Mutating a minibinder against a pneumococcal ABC transporter protein

The target is an ABC transporter ATP-binding protein from Streptococcus pneumoniae, possibly just one domain of it. The binding site centers on a strand and its adjoining loop, flanked by the target's N-terminus and by a loop rich in glutamate. The binder is a helical minibinder of 94 residues.

Target sequence: MATFIGRTNIIPANLEKRSDGAYIVFSDGYALRMPALDQVEEQAIHVSIRPEEFIKDESGDIEGTISDSVYLGLNTEYFIETGFASKIQVSEESTFEEELQKGNRIRLRINTQKLNIFSADGSQNLIKGVNHGM

Starting binder: SMERRIRRKARIYNRIFLDGIEEYLSEFDEEFAREILRKLYRRRGRNVASEAFREFLREYSEEEIRRFAQEQLREAKRLIRRRYRRYLREKRRQ

Computed backbone of the complex, before any changes:
Amino acid sequence: MATFIGRTNIIPANLEKRSDGAYIVFSDGYALRMPALDQVEEQAIHVSIRPEEFIKDESGDIEGTISDSVYLGLNTEYFIETGFASKIQVSEESTFEEELQKGNRIRLRINTQKLNIFSADGSQNLIKGVNHGM
Amino acid sequence: SMERRIRRKARIYNRIFLDGIEEYLSEFDEEFAREILRKLYRRRGRNVASEAFREFLREYSEEEIRRFAQEQLREAKRLIRRRYRRYLREKRRQ
């Protein structure tokens, strides 16, 4: 691999059940609805989110501050502080346009269709363990 | 020293990537080429202060960095050509 591609963000969270189903709930209270986990029991989890699955979006529900950036060919790698995690790696393809830098604020959303969710001890992939073969 | 090795790797990366782009841009409108190079040299300057860049250079061998730089140069040429077509369309409208 030509970049930091082999890296992923591993973020502690909890699977909580609410009236409409399963949620991933991060340490600062930020929560994501996850229907794929509806049949999985409440527990501590680790959420694996690849850098490219954090998407820069001005209407996004995550706000952060860039603590470091690195410019590697066509990619810009941001390292971001949020309320629920430090040093979140976010990857964006460069367009040779105006770029954010250290100290700038950024808003993000997570592509929830591309997450991996593990039991807190890392032994089980909780998405993979759901509804195989129905 | 460790610092000296990191600086050598940074020079290898920048020489392959930036010099390669400069050579490629010699085929393009001078104004367009200058704008692209200005942005790339600014990015290089920002990398100097980046802890993440230092970790990248520490983690990978000189040969790995050389190969990465060559790959990024190839991909960058495709993006530059696409951007140049847009630049030409905008210039014709003026």
């Amino acid at each position: 691999m030509a970049t930091f591609i082999g890296r992923t963000n591993i973020i502690p969270a909890n699977l909580e059940k609410r009236s409409d189903g399963a949620y991933i709930v991060f340490s600062d209270g930020y929560a994501l609805r996850m229907p794929a986990l509806d049949q999985v029991e409440e527990q501590a989890i680790h959420v694996s989110i690849r850098p490219e699955e954090f998407i820069k979006d001005e209407s996004g529900d995550i706000e952060g501050t860039i603590s470091d950036s690195v410019y590697l060919g066509l990619n810009t790698e941001y390292f971001i502080e949020t309320g629920f995690a430090s040093k979140i790696q976010v990857s964006e393809e460069s367009t040779f346009e105006e770029e954010l830098q250290k100290g700038n604020r950024i808003r993000l959303r997570i592509n929830t269709q591309k997450l991996n969710i593990f039991s807190a001890d890392g032994s089980q992939n909780l998405i993979k363990g759901v509804n195989h073969g129905m | 020293s460790m610092e000296r090795r990191i600086r050598r790797k940074a020079r290898i990366y920048n020489r392959i990537f930036l010099d390669g782009i400069e050579e490629y841009l010699s085929e393009f409108d001078e104004e367009f080429a200058r704008e692209i190079l200005r942005k790339l040299y600014r990015r290089r300057g920002r990398n100097v202060a980046s802890e993440a860049f230092r970790e990248f250079l520490r983690e990978y061998s000189e040969e790995e960095i050389r190969r990465f730089a060559q790959e990024q140069l190839r991909e960058a040429k495709r993006l530059i050509r696409r951007r140049y077509r847009r630049y030409l369309r905008e210039k014709r409208r003026q």

All structures and outcomes here come from computation, not from an assay. Each variant carries one binder mutation and is compared with the reference, the best design so far, which is initially the starting binder.

The first variant is L40V, in helix 2, where the leucine makes no consistent contact with the target. It ranks about level with the reference and is not kept. The valine only grazes target L74, so shortening this side chain probably has little to disturb.

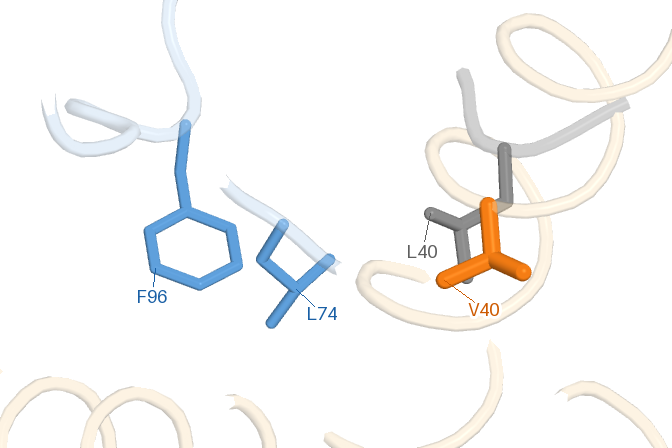
L40V near target L74 and F96, with the old side chain in gray, the new one in orange and target residues in blue. Throughout, dashed lines are the polar contacts of just the one model drawn; some don't hold up in repeat predictions, and the text doesn't count them.

In helix 3, F56 rests against target F4. Changing it with F56H is expected to reduce affinity. The histidine still meets target F4 and also reaches I5, but its smaller, more polar ring is probably a poorer partner for these hydrophobic residues.

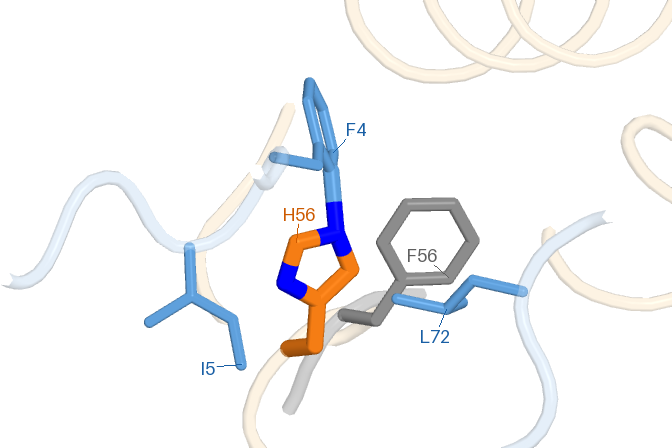
F56H with target F4, I5 and L72.

R83Y replaces a helix 4 arginine that lies against target F96. The calculation shows no clear preference, so the arginine stays. The tyrosine contacts target T95, F96 and E97 and hydrogen bonds to their backbone. A richer set of contacts need not bring a predicted gain.

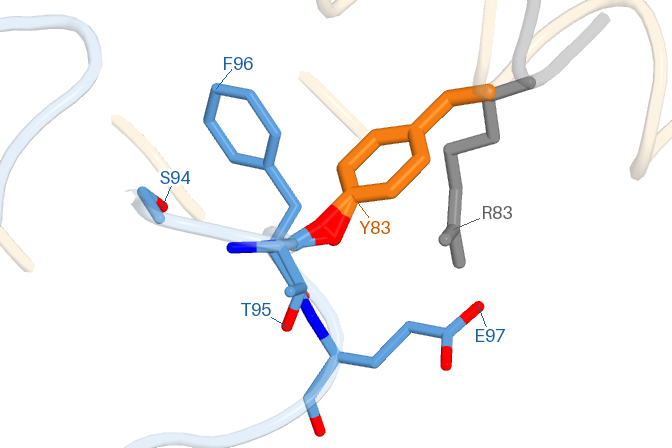
R83Y beside target S94, T95, F96 and E97.

F17Y adds a hydroxyl to a helix 1 ring that touches target G73. Predicted affinity is essentially unchanged. The tyrosine keeps that contact, suggesting that the hydroxyl is tolerated but adds little. Elsewhere, binder Y60 gains packing and a hydrogen bond to the backbone of target F4, without apparent benefit.

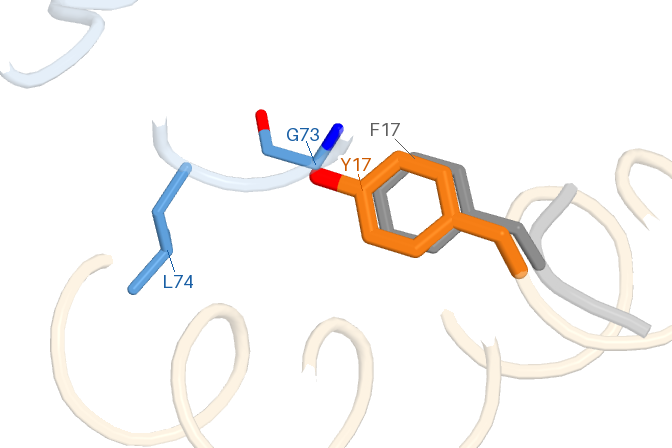
F17Y with target G73 and L74.

R46, in helix 2, contacts target Y71 and Q101. The mutation R46F brings a large predicted loss. Phenylalanine retains target Y71 but not Q101, and binder N47 no longer leans on that tyrosine. A flexible, positive side chain may suit the nearby acidic loop better than a rigid, nonpolar ring.

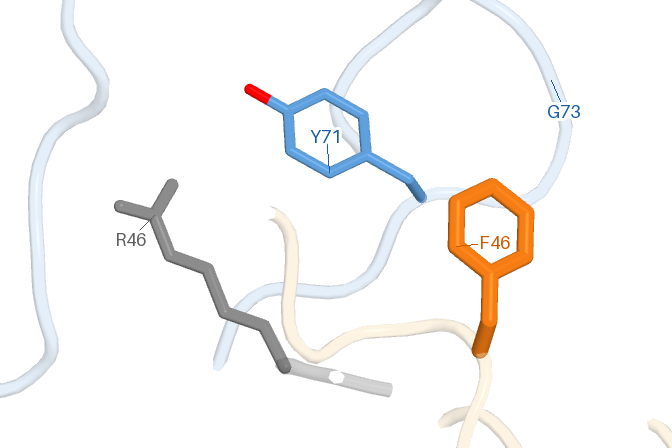
R46F with target Y71 and G73, the earlier binder overlaid on the variant's pose.

F56Y returns to the ring that sits against target F4. This variant ranks alongside the reference and is set aside. Tyrosine holds the contact and adds target V70, while binder Y60 and F68 also meet target F4. Taken with the histidine result, this suggests that the position wants a six-membered aromatic ring, with or without a hydroxyl.

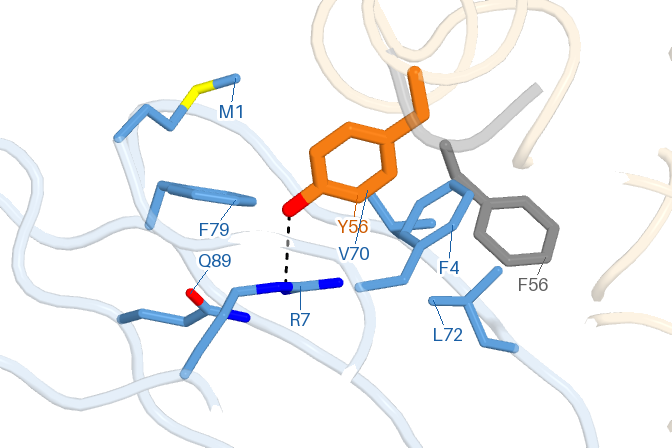
F56Y among target residues including F4, V70, L72 and F79.

E51R reverses a charge in helix 3, at a residue whose backbone hydrogen bonds to target D68. The calculation is indifferent. Arginine makes the same bond and forms no salt bridge, and since the interaction uses the main chain, the side chain probably matters little.

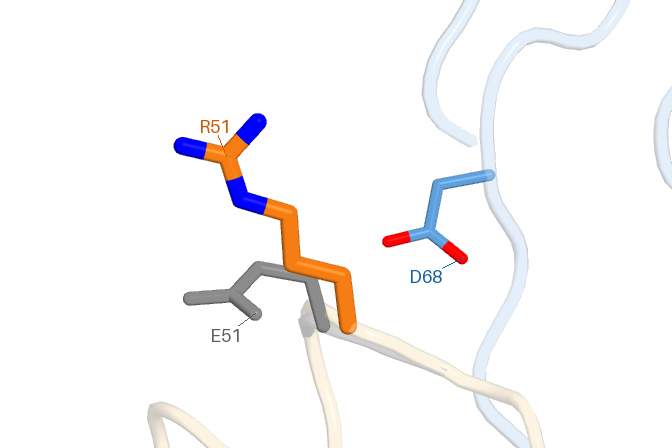
E51R next to target D68.

N47, in helix 2, lies against target Y71 and hydrogen bonds to its backbone. N47W is strongly disfavored by the calculation. The variant cannot be placed reliably on the target, so its contacts are unknown. A plausible explanation is that tryptophan is too bulky to sit so close to the strand and cannot reproduce the asparagine's bond.

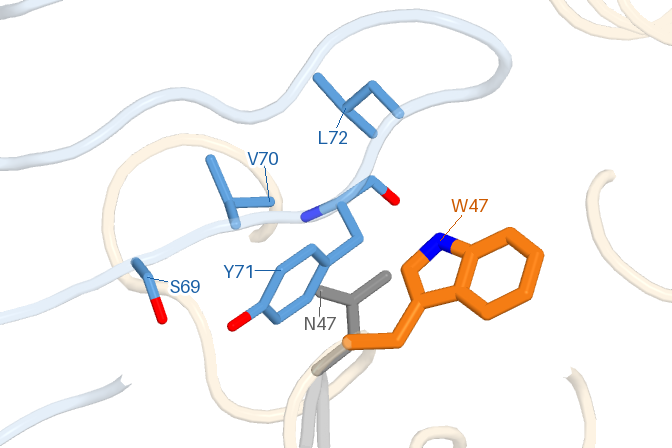
N47W overlaid on the earlier design's pose, with target S69, V70, Y71 and L72.

R43E alters a helix 2 arginine that touches target Y71, hydrogen bonds to target S94 and the backbone of G73 and N75, and forms a salt bridge with target E99. The variant ranks worse. Glutamate keeps the tyrosine contact but loses the polar bonds and puts a negative charge near target E99, likely causing repulsion. Binder K39 takes over the salt bridge, which apparently does not compensate.

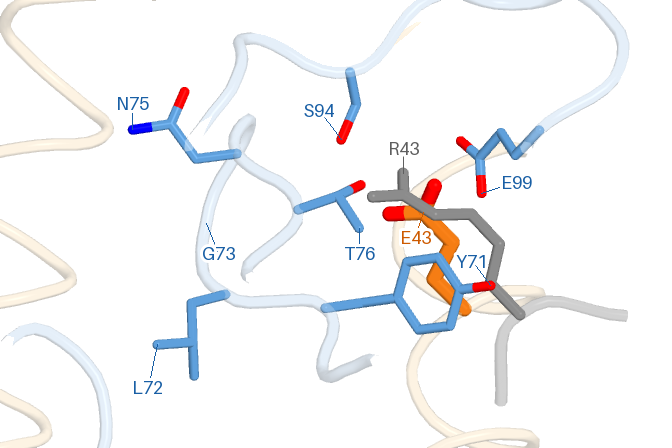
R43E with target Y71, G73, N75, S94 and E99 among the surrounding residues.

Next door, R44 has no lasting contact with the target. R44L is expected to enhance affinity greatly, and it becomes the reference. The leucine settles against target Y71, and binder F17 and L40 now reach that ring too, while R46 leaves it. Binder Y13 shifts its hydrogen bond from the backbone of target G73 to that of L72. The likely benefit is a hydrophobic cradle for the target tyrosine, completed by removing an unused charge.

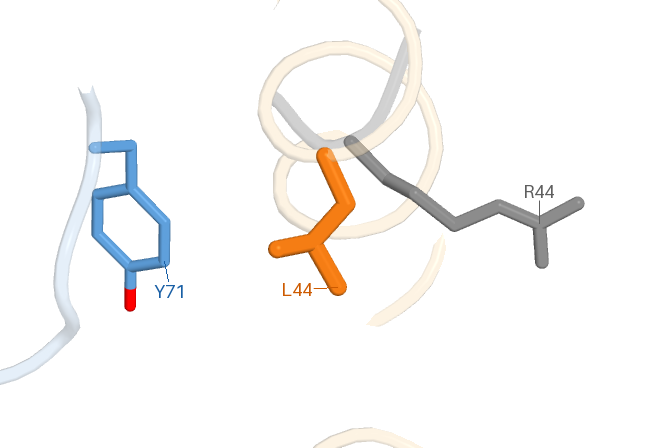
R44L beside target Y71.

On this background, R83L changes the arginine that contacts target F96. The result is a large predicted loss. Leucine still touches target F96, but binder R43 loses its bonds to the backbone of target T95 and E97, and binder F17 slips off target Y71. Since tyrosine was tolerated earlier, positive charge may not be essential. A long side chain with a polar tip may be what this loop needs.

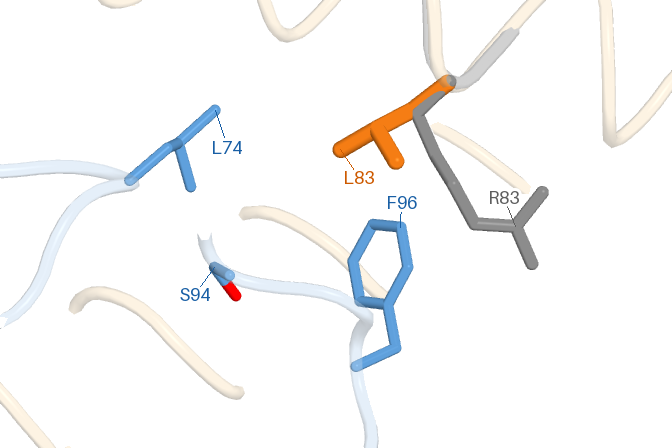
R83L with target L74, S94 and F96, the earlier binder overlaid on the variant's pose.

F17 now touches both target Y71 and G73. With F17L, the ranking hardly moves, and phenylalanine is retained. Leucine only brushes target Y71 and L72, and contacts shift elsewhere, including a new salt bridge from binder R42 to target E99. These changes may offset one another, and an aromatic ring seems optional here.

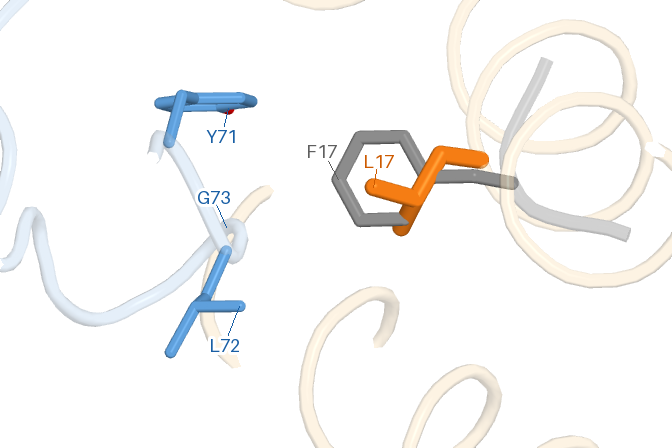
F17L with target Y71, L72 and G73.

Y60F removes the hydroxyl from a loop residue in faint contact with target M1, T3 and F4. Neither a gain nor a loss is predicted. The phenylalanine lies against target M1, and the hydroxyl appears dispensable at this edge of the site.

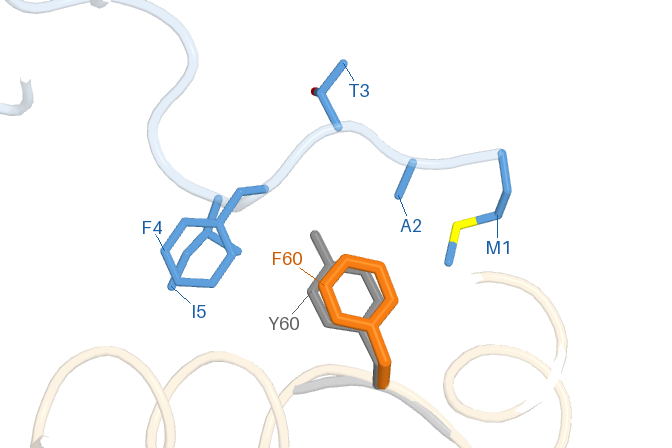
Y60F near target M1, A2, T3, F4 and I5.

S50, in the loop between helices 2 and 3, hydrogen bonds to target D68. S50V ranks far worse. Valine touches target D68 and V70 but has no hydroxyl to offer, and the backbone bonds from binder E51 and A52 to that aspartate vanish too. The serine probably organizes a small polar network that nonpolar contact cannot replace.

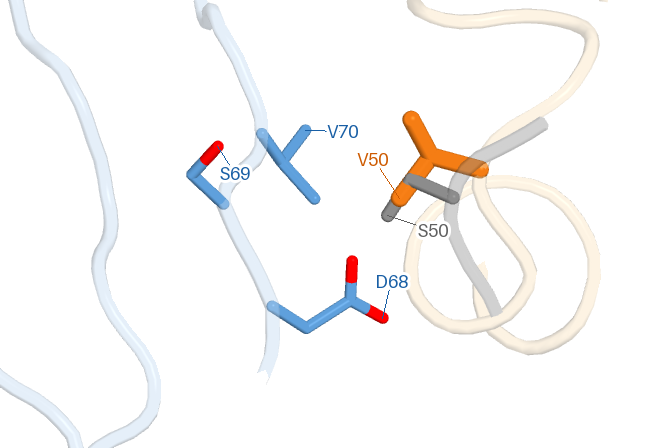
S50V with target D68, S69 and V70.

E75G removes a helix 4 side chain that rests against target L74. It is favored by the calculation and joins R44L in the reference. Glycine itself makes almost no contact, but binder Q72 now meets target L74 and hydrogen bonds to target N75, including its backbone. Removing the glutamate may let the helix approach more closely, or take an unhelpful charge away from a hydrophobic residue, outweighing glycine's usual cost in a helix.

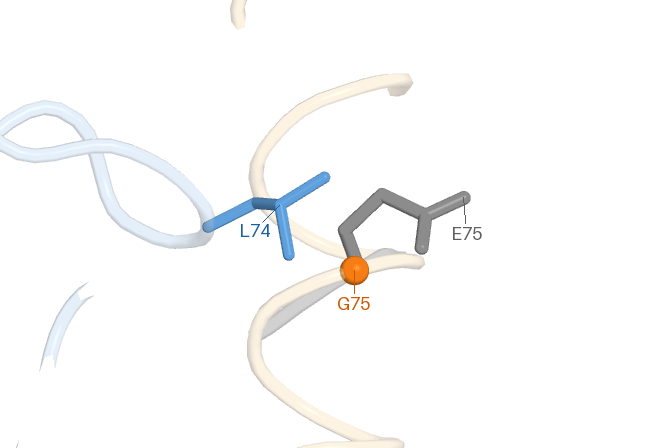
E75G beside target L74.

L40F enlarges a leucine that, in the current reference, contacts target Y71. Expected affinity stays about the same, and the mutation is not adopted. The ring spans target Y71 and F96, but binder F17 loses target Y71, and binder R46 and A76 also give up contacts. The extra bulk seems to trade one set of contacts for another.

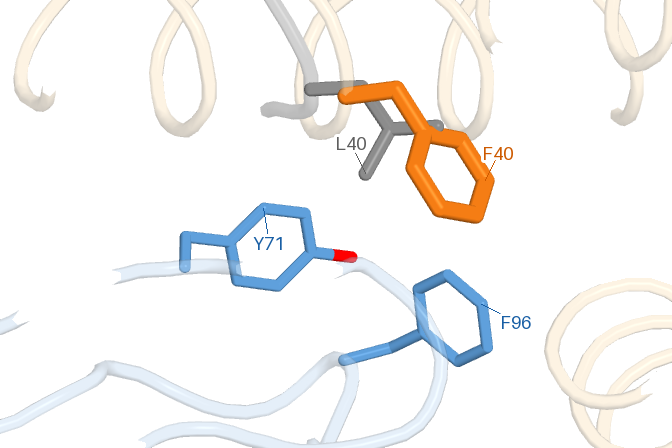
L40F with target Y71 and F96.

The best design overall carries R44L and E75G. It ranks far better than the starting binder, and its interface is predicted with confidence.

Final binder: SMERRIRRKARIYNRIFLDGIEEYLSEFDEEFAREILRKLYRRLGRNVASEAFREFLREYSEEEIRRFAQEQLRGAKRLIRRRYRRYLREKRRQ

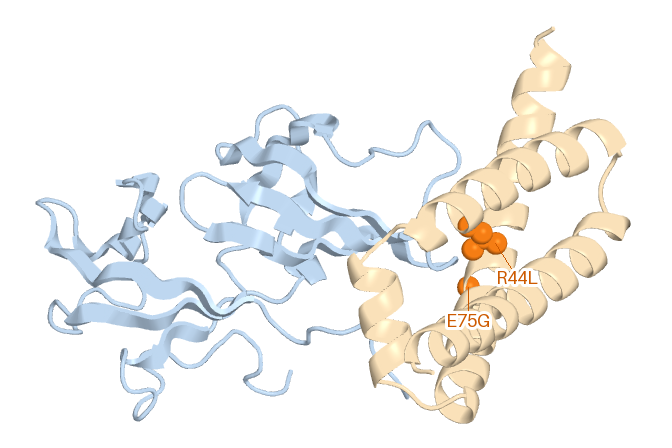
The final complex, with the target in pale blue, the binder in pale orange and the mutated positions, R44L and E75G, as orange spheres.

For this target, the predictions favor a hydrophobic cradle around its Y71, with leucine at binder position 44 supported by positions 17 and 40, both of which tolerate some variation. They favor phenylalanine or tyrosine at binder position 56 against target F4, and glycine over glutamate at position 75, where binder Q72 can then engage target L74 and N75. Binder I36, L79 and I80 cover target F96 in the final model, though none was varied.

Around this core, the predictions favor well-placed polar groups: binder S50 and the backbone after it for target D68, binder N47 for the backbone of target Y71, and arginines at positions 43 and 46, which both pair with target E99 in the final model. Position 83 appears to need a long, polar-tipped side chain. The changes they disfavor are a negative charge at 43, bulky aromatics at 46 or 47, histidine at 56, and aliphatic replacements at 50 or 83.